Editing an antibody Fv against Mini-ribonuclease 3

The target is Mini-ribonuclease 3 from a Bacillota bacterium: MSPEKVARLSPLALAYIGDAVFELYVRRRLLAGPECSQAGLHRQAVARVRASAQAEALRRCRGELTAEEADIARRGRNARTSVPRGADVADHHAGTAFEALLGFLYLSGRRERLLEIMQLAYNMPEDER

The starting Fv, numbered sequentially along each chain, is: VH: EVQLQQSGPELVKPGASVKMSCKASGYTFTKYTMHWNKQSHGKSLEWIGYILTFSGSTGYNHKFKGKATLTVDKSSSTAYMDVRTLTSEDSAVYYCGRKYYTAIDYWGQGTTLTVSS VL: DVLMTQTPLSLPVSLGDQASISCRSSQTLDDGDWEGGVEWYLQKPGQSPKLLIYKVSDRYSGVPDRFSGSGSGTDFTLKISRVEAEDLGVYYCFQSFQPPQTFGGGTKLEIK

In silico complex, binder last:
Amino acid sequence: MSPEKVARLSPLALAYIGDAVFELYVRRRLLAGPECSQAGLHRQAVARVRASAQAEALRRCRGELTAEEADIARRGRNARTSVPRGADVADHHAGTAFEALLGFLYLSGRRERLLEIMQLAYNMPEDER
Amino acid sequence: EVQLQQSGPELVKPGASVKMSCKASGYTFTKYTMHWNKQSHGKSLEWIGYILTFSGSTGYNHKFKGKATLTVDKSSSTAYMDVRTLTSEDSAVYYCGRKYYTAIDYWGQGTTLTVSS
Amino acid sequence: DVLMTQTPLSLPVSLGDQASISCRSSQTLDDGDWEGGVEWYLQKPGQSPKLLIYKVSDRYSGVPDRFSGSGSGTDFTLKISRVEAEDLGVYYCFQSFQPPQTFGGGTKLEIK
């Protein structure tokens, strides 16, 4: 997709494709790891792709974003959207920001960078206490 | 158990380059970003940049672009920093640090660099 | 670049006193839904810095509960409810909110 066309897409359109990109990545990573049941795969995928997990991923990697990437994330966070009933508003907005960033990197053909960001999100440190 | 062991002190002449090391142990090296900081004598710290240990990709403070170069050797769990075209302004203690959330939880002991004519 | 201004530069205290250290940023460290990205470090003489507080107010593992962080926008504070001898050294605030990440100038906590 041309850079000019990607630049004209709304943050919600970027998040639309970014959602699918991250889901695919997470599912590929889970299939490469130890697992024996489809229910287990589903639970682990949901734990990573739900809005709260995406929000935390974006918050953790803020310092490793370029100015351009941070601007795309900010636009996604500020996009007008309906927050699902019972969802944390800040998490929903930050999750949309994360997906918009991934959608931007995907459509702009920045595949190495896209994989870096998704790996940072997937491999969040264990020692949260 | 987590340790970051830095290379020993360096005394070098202006115009030279130095490469210092930071060897990690006690954790999975490729799961954590490595940051580098500079502390001139009696002064605050300055953030130099980060390196993604799994890919080698870097981000630099603009003040250190062209001055510092960060690399990693995944097989030895070691991060490196090369500082070039040395001047007296580069004399400082240099720290590597493991990223924890958005902070640094484990710091190396520091490498003292003295640039003297 | 975000400038982090610490006050005071030197803070003489008696053991058992409360201490309060201020850090002010040159621009807002809030992106509309999250205001994490301010950290506090203690550097004791001859040692590397040690993490005390991250995400503005979260204590790092093993940090005593007499340390607390607070703040938002441009104004951030580290408080020590009852200073102990082991708390002496130089305190630095740090913003990790946006590059280049920047430290404050430091506050030396010392016994008077």
């Amino acid at each position: 997709m041309s850079p000019e066309k990607v630049a004209r897409l709304s943050p919600l359109a970027l998040a639309y494709i970014g959602d699918a990109v991250f889901e695919l990545y997470v599912r590929r990573r889970l299939l490469a790891g130890p697992e024996c049941s489809q229910a287990g795969l589903h639970r682990q995928a949901v734990a990573r792709v739900r809005a709260s997990a995406q929000a935390e991923a974006l918050r953790r990697c803020r310092g490793e974003l370029t100015a351009e990437e941070a601007d795309i994330a900010r636009r996604g966070r500020n996009a007008r959207t309906s927050v699902p009933r019972g969802a944390d508003v800040a998490d929903h907005h930050a999750g949309t920001a994360f997906e918009a960033l991934l959608g931007f990197l995907y459509l702009s053909g920045r595949r190495e960078r896209l994989l870096e960001i998704m790996q940072l999100a997937y491999n969040m440190p264990e020692d949260e206490r | 158990e987590v340790q970051l062991q830095q290379s020993g002190p360096e005394l070098v002449k202006p115009g030279a380059s130095v490469k210092m090391s930071c060897k990690a142990s006690g954790y999975t090296f490729t799961k954590y970003t490595m940051h580098w900081n500079k502390q001139s004598h009696g002064k605050s710290l300055e953030w130099i940049g980060y390196i993604l240990t799994f890919s080698g990709s870097t981000g630099y403070n603009h003040k250190f672009k062209g001055k510092a170069t960060l690399t990693v050797d995944k097989s030895s769990s070691t991060a490196y920093m090369d500082v070039r075209t040395l001047t007296s302004e580069d004399s400082a203690v240099y720290y590597c640090g493991r990223k924890y959330y958005t902070a640094i939880d484990y710091w190396g002991q520091g490498t003292t660099l003295t640039v003297s004519s | 670049d975000v400038l982090m201004t610490q006050t005071p530069l030197s803070l003489p205290v008696s053991l058992g006193d409360q201490a309060s250290i201020s850090c002010r940023s040159s621009q807002t460290l809030d992106d509309g839904d999250w205001e994490g990205g301010v950290e506090w470090y203690l550097q004791k003489p001859g040692q590397s810095p040690k993490l005390l507080i991250y995400k503005v107010s979260d204590r790092y593992s093993g940090v005593p509960d007499r340390f607390s962080g607070s703040g938002s926008g441009t104004d951030f504070t580290l408080k020590i409810s009852r200073v102990e001898a082991e708390d002496l050294g130089v305190y630095y605030c740090f913003q990790s909110f946006q590059p280049p990440q920047t430290f404050g100038g430091g506050t030396k906590l010392e016994i008077k």

All structures and effects here come from comparing predicted interfaces, so they are computed rather than measured.

1. The first candidate has lysine in place of heavy Leu52, arginine in place of heavy Ser57 and glutamate in place of light Asp33. Its predicted affinity falls sharply, so the starting design remains the reference. There, Leu52 lies against target Glu116 and Leu120, Ser57 hydrogen-bonds to Glu116, and Asp33 forms a salt bridge with target Arg77. The longer side chains may not fit, but the candidate cannot be placed reliably and no edit can be singled out.

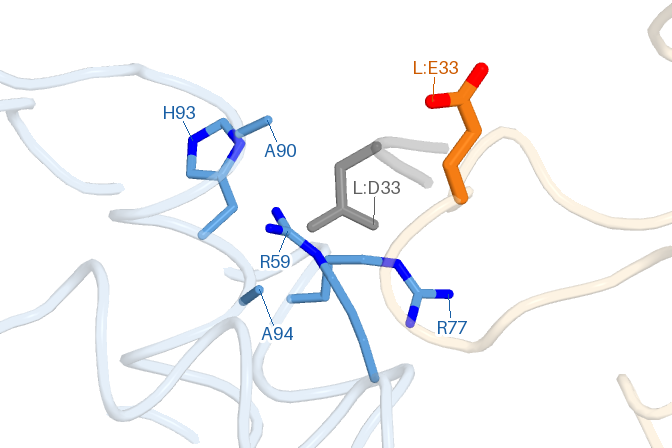
Glutamate (orange) in place of light Asp33 (gray), overlaid on the reference pose near target Arg59, Arg77, Ala90 and His93 (blue). Throughout, dashed lines are the polar contacts of just the one model drawn; the text follows the consensus of the predictions, so the two can differ.

2. Next come threonine in place of heavy Lys99 and glutamate in place of both heavy Tyr101 and light Phe97. According to the model, these edits greatly decrease binding. In the reference, Lys99 pairs with target Glu64, Tyr101 hydrogen-bonds to target Glu56, and Phe97 rests on target Arg62. No dependable pose emerges, but removing a positive charge and adding an acid near those carboxylates is plausibly unfavorable.

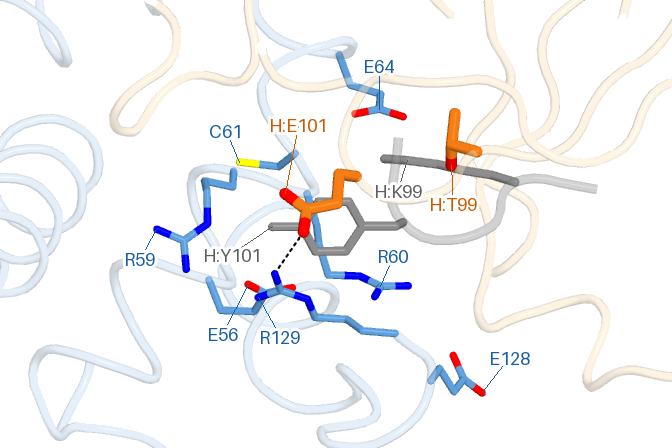
Glutamate in place of heavy Tyr101 and threonine in place of heavy Lys99, with target Glu56, Arg60 and Glu64.

3. With alanine in place of light Pro99, the candidate behaves as an improved binder in the prediction and becomes the reference. Both residues only graze target Gly63 and Leu65, while heavy His35 gains contact with target Glu64. Removing the proline ring may let the loop and its neighbors settle differently.

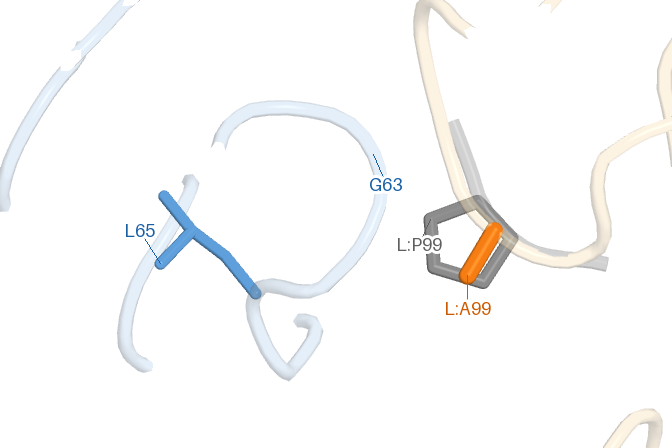
Alanine in place of light Pro99, beside target Gly63 and Leu65.

4. The candidate with alanine in place of heavy Thr58 is one to drop, as it is predicted to bind worse. Neither residue holds a target contact, so the effect looks indirect. Heavy Phe54 comes away from target Glu116 and Leu120, and heavy Ser55 loses its hydrogen bond to Glu116. Gains elsewhere, including a hydrogen bond from heavy Tyr50 to target Arg113, apparently do not compensate.

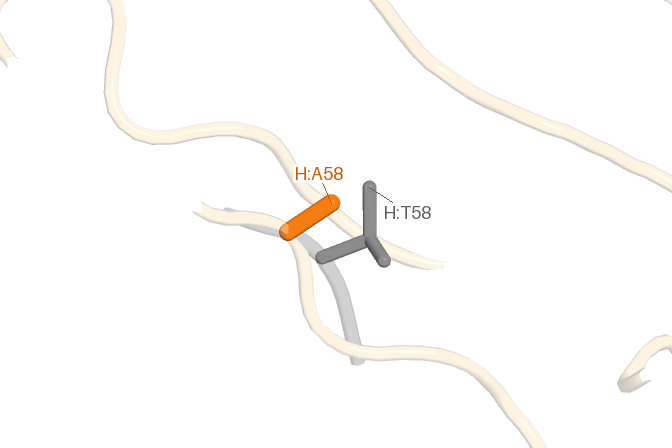
Alanine in place of heavy Thr58, with no target residue near enough to draw.

5. Glycine in place of heavy Ser57, serine in place of light Trp34 and phenylalanine in place of light Glu35 add up to a probable improvement in modelled binding, and all are carried forward. Gly57 gives up the hydrogen bond to target Glu116, Ser34 merely brushes target Arg59 where tryptophan lay against it, and position 35 has no lasting contact before or after. Heavy Tyr50 gains a hydrogen bond to target Arg113, while light Asp33 loses one to target His93. These contacts do not readily explain the gain, and credit cannot be divided among the edits.

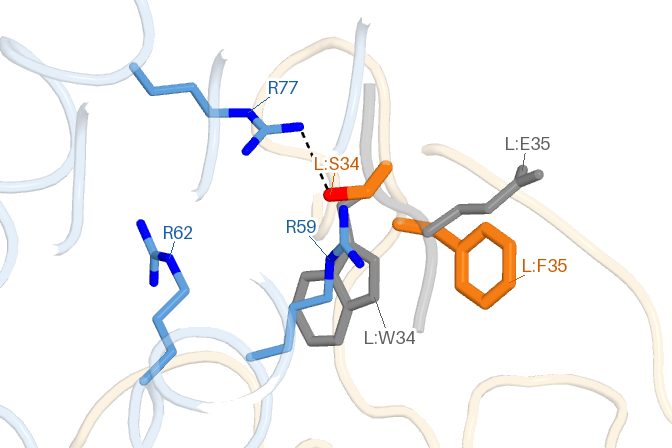
Serine in place of light Trp34 and phenylalanine in place of light Glu35, with target Arg59, Arg62 and Arg77.

6. Threonine in place of light Asp31 seems binding-neutral in the model, and the reference stands. The aspartate forms salt bridges with target Arg62 and Arg77, whereas threonine keeps no stable contact, and light Asp33 also leaves target Ala90. Those salt bridges may be worth little overall, as often happens when water competes for charged groups.

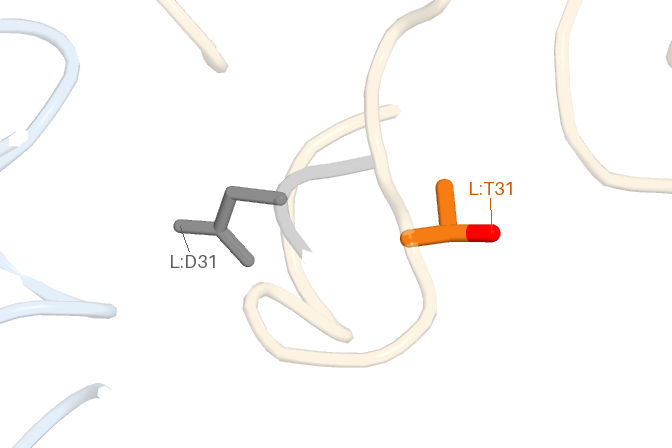
Threonine in place of light Asp31, with the reference overlaid on the new pose and no target residue near enough to draw.

7. With tyrosine in place of light Asp31, predicted affinity is maintained, and the edit is not kept. Tyrosine trades the salt bridges for a hydrogen bond to target Arg62, lies along both Arg62 and Arg77, and preserves the backbone hydrogen bond to Arg77. Light Phe35 also reaches target Arg59. There appears to be room for a ring, but no reward for it.

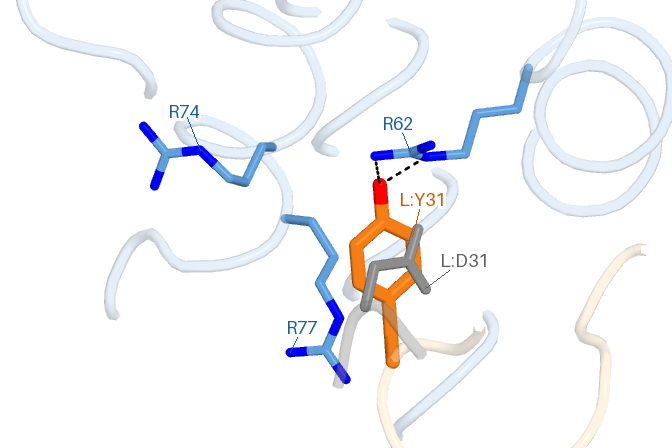
Tyrosine in place of light Asp31, with target Arg62, Arg74 and Arg77.

8. This candidate has tyrosine in place of heavy Phe54, arginine in place of light Gly32 and aspartate in place of light Ser34. According to the model, binding decreases. Asp34 gains salt bridges to target Arg59, Arg62 and Arg77, and Arg32 newly bonds to the backbone of target Asn78, although light Asp31 loses its bridge to Arg62. Tyr54 keeps target Gln119 but loses Glu116 and Leu120. That lost packing may outweigh the new charge pairs, though the edits are not tested separately.

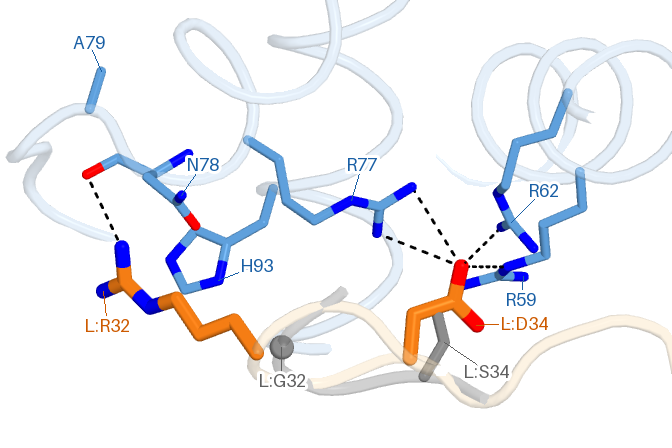
Aspartate in place of light Ser34 and arginine in place of light Gly32, with target Arg59, Arg62, Arg77 and Asn78.

9. With alanine in place of light Phe97, the candidate is predicted to behave much like the reference, which stays. Phenylalanine rests on target Arg62 and bonds to it through the backbone, while alanine only skims Arg62 and Gly63. Light Asp33 and Phe35 both pick up target Arg59, which may offset the missing ring.

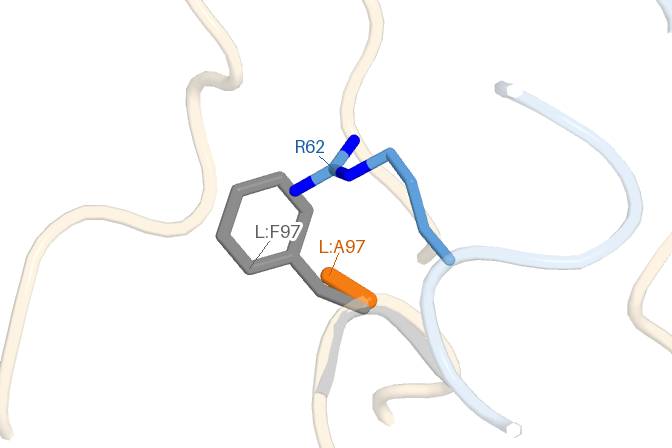
Alanine in place of light Phe97, beside target Arg62.

10. The candidate with glycine in place of heavy Lys99, asparagine in place of light Ser96 and arginine in place of light Gln101 is dropped, with far worse computed binding. In the reference, Lys99 ties target Glu64 to the backbone of target Arg60, while Ser96 and Gln101 hydrogen-bond to the backbone of target Gly63. The new pose is too uncertain to read, but losing the lysine or crowding this close backbone approach could each be costly.

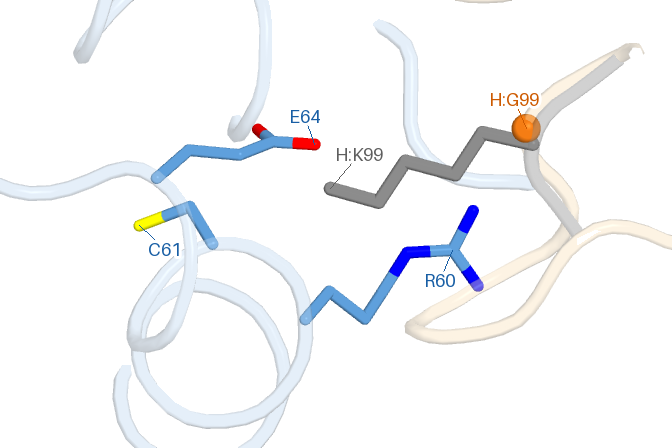
Glycine in place of heavy Lys99, overlaid on the reference pose with target Arg60, Cys61 and Glu64.

11. Asparagine in place of light Asp31 is a probable wash for predicted binding and is not adopted. The salt bridges go, but the residue still lies against target Arg77 and keeps its backbone hydrogen bond there, and light Phe35 meets target Arg59. As with threonine and tyrosine, the charge looks dispensable.

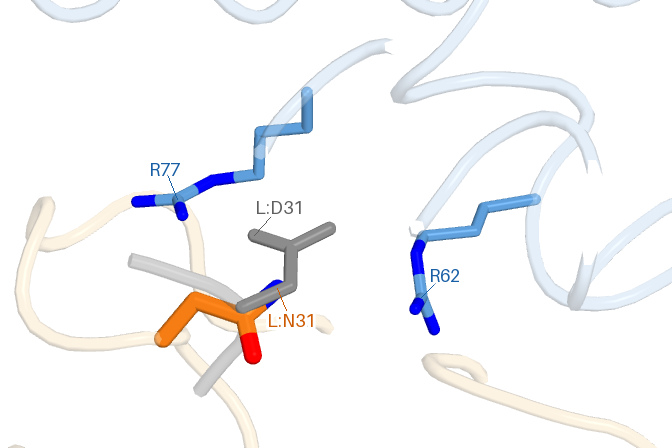
Asparagine in place of light Asp31, with target Arg62 and Arg77.

12. Phenylalanine in place of heavy Tyr50, with asparagine in place of both heavy Lys99 and light Ala99, seems to hurt modelled binding severely. Phenylalanine lacks the hydroxyl that lets Tyr50 bond to target Arg113 and the Glu64 backbone, and asparagine cannot reproduce the lysine's salt bridge to Glu64. Light Ala99 has only glancing contacts to lose. A weakened hold on Glu64 is a reasonable inference, though there is no trustworthy pose to confirm it.

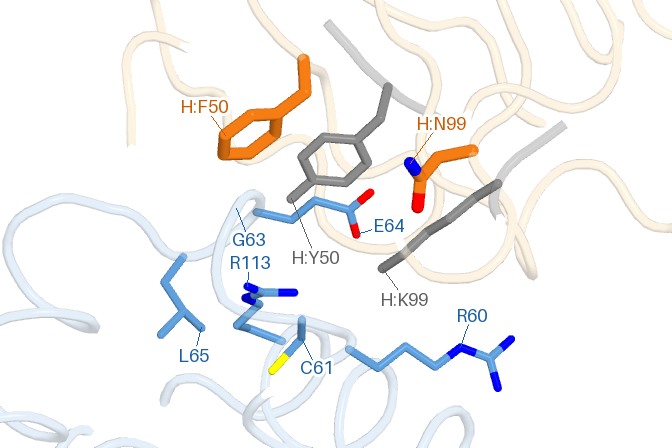
Asparagine in place of heavy Lys99 and phenylalanine in place of heavy Tyr50, with target Arg60, Glu64 and Arg113.

13. With threonine in place of heavy Gly57, predicted affinity decreases. Threonine presses against target Glu116 and hydrogen-bonds to it, where glycine hardly reaches, but heavy Tyr50 loses its bond to target Arg113. A branched side chain here may prevent the loop from seating as well, despite the added hydrogen bond.

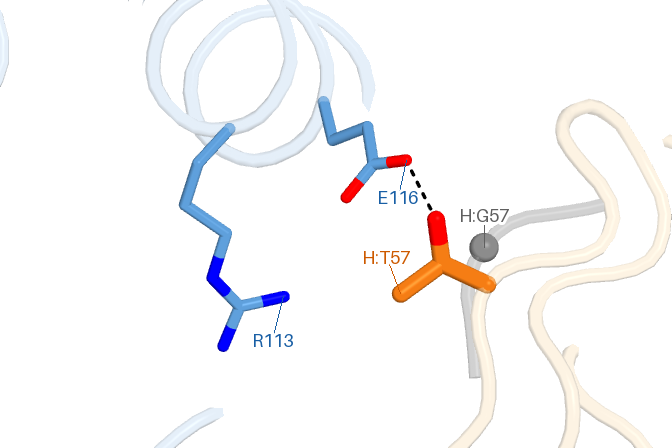
Threonine in place of heavy Gly57, with target Arg113 and Glu116.

14. Here arginine stands in place of both heavy Phe54 and light Gln101, with glycine in place of heavy Lys99. The model predicts a large decrease in binding. The edits remove the ring that covers target Glu116, Gln119 and Leu120, the amide that bonds to target Gly63, and the charge that pairs with target Glu64. As in every candidate lacking Lys99, no convincing pose is found, though that residue is never changed alone.

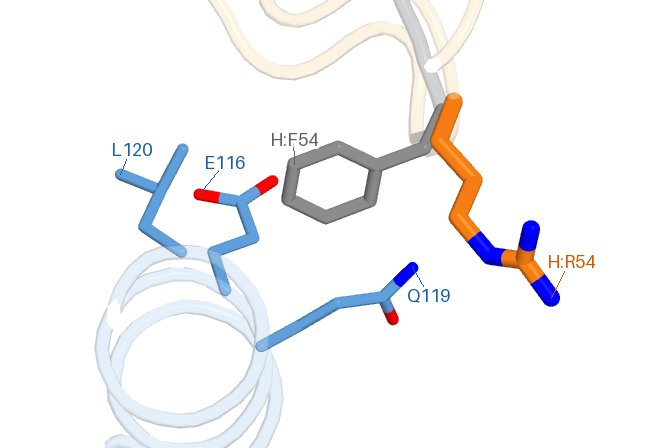
Arginine in place of heavy Phe54, overlaid on the reference pose with target Glu116, Gln119 and Leu120.

15. Alanine in place of light Ser34 brings no gain and no loss in predicted binding, so serine stays. Its faint contacts with target Arg59 and Ala90 disappear, light Asp33 leaves Ala90, and light Phe35 settles against Arg59. The serine hydroxyl seems to contribute little.

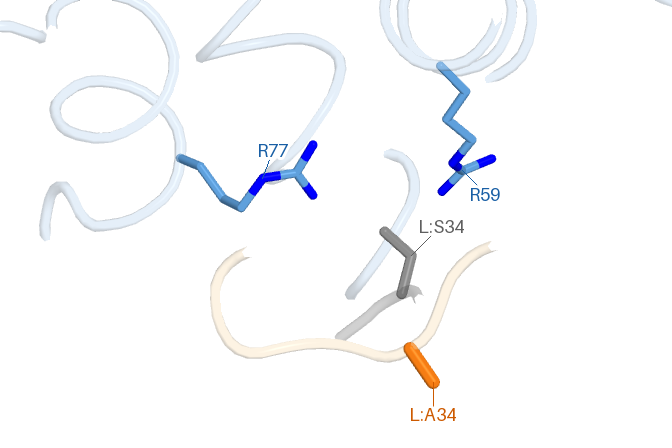
Alanine in place of light Ser34, with target Arg59 and Arg77.

16. Methionine in place of heavy Phe54, serine in place of light Asp31 and threonine in place of light Asp33 together seem to hurt computed binding. Methionine only grazes target Gln119, giving up the ring's broader contact. Ser31 loses the salt bridges and scarcely reaches target Arg77, and Thr33 loosens from target Ala90. Since position 31 tolerates other neutral residues, the lost phenylalanine is a likelier cause, although Thr33 may contribute.

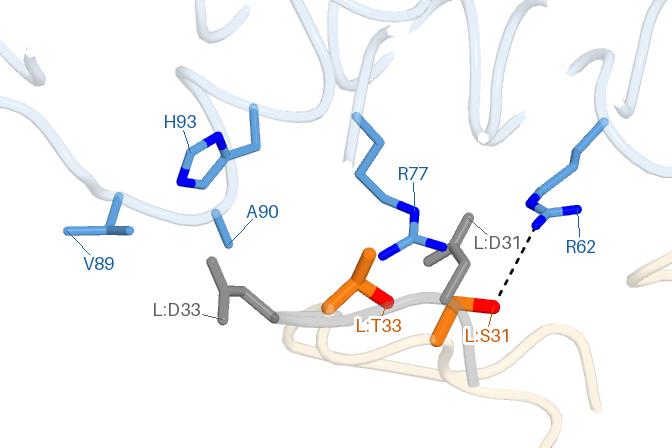
Threonine in place of light Asp33 and serine in place of light Asp31, with target Arg62, Arg77, Ala90 and His93.

The best design by prediction is candidate 5. It carries glycine in place of heavy Ser57 and, on the light chain, serine in place of Trp34, phenylalanine in place of Glu35 and alanine in place of Pro99.

Its sequence is: VH: EVQLQQSGPELVKPGASVKMSCKASGYTFTKYTMHWNKQSHGKSLEWIGYILTFSGGTGYNHKFKGKATLTVDKSSSTAYMDVRTLTSEDSAVYYCGRKYYTAIDYWGQGTTLTVSS VL: DVLMTQTPLSLPVSLGDQASISCRSSQTLDDGDSFGGVEWYLQKPGQSPKLLIYKVSDRYSGVPDRFSGSGSGTDFTLKISRVEAEDLGVYYCFQSFQAPQTFGGGTKLEIK

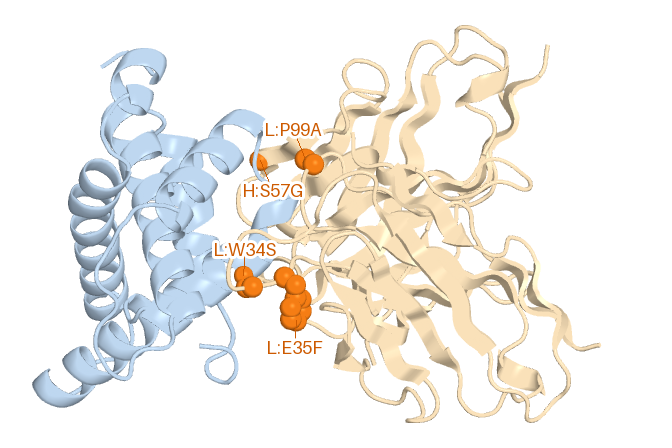
The whole final complex, with the target pale blue, the binder pale orange and the side chains that differ from the start as orange spheres.

The predictions favor a binder that holds the target stretch from Arg60 to Glu64. That means a long, positive side chain at heavy 99 and hydrogen-bonding rings at heavy 35 and 50 around target Glu64, with light Ser96 and Gln101 meeting the target Gly63 backbone and heavy Tyr101 covering target Glu56 and Arg60. On the target helix bearing Glu116, Gln119 and Leu120, they favor nonpolar heavy Leu52 and Phe54, a small hydroxyl at heavy 55, glycine over threonine at heavy 57 and threonine over alanine at heavy 58. Only those last two preferences, and alanine over proline at light 99, rest on single edits; the others are inferred from contacts and combined edits.

Light 31, 34 and 97, which face the target's arginines, are more forgiving, and salt bridges there bring no evident predicted benefit. The changes to avoid are those found in the poorer candidates: removing heavy Lys99, replacing or displacing heavy Phe54, and putting long charged side chains at close contacts such as heavy 52, heavy 57 and light 101.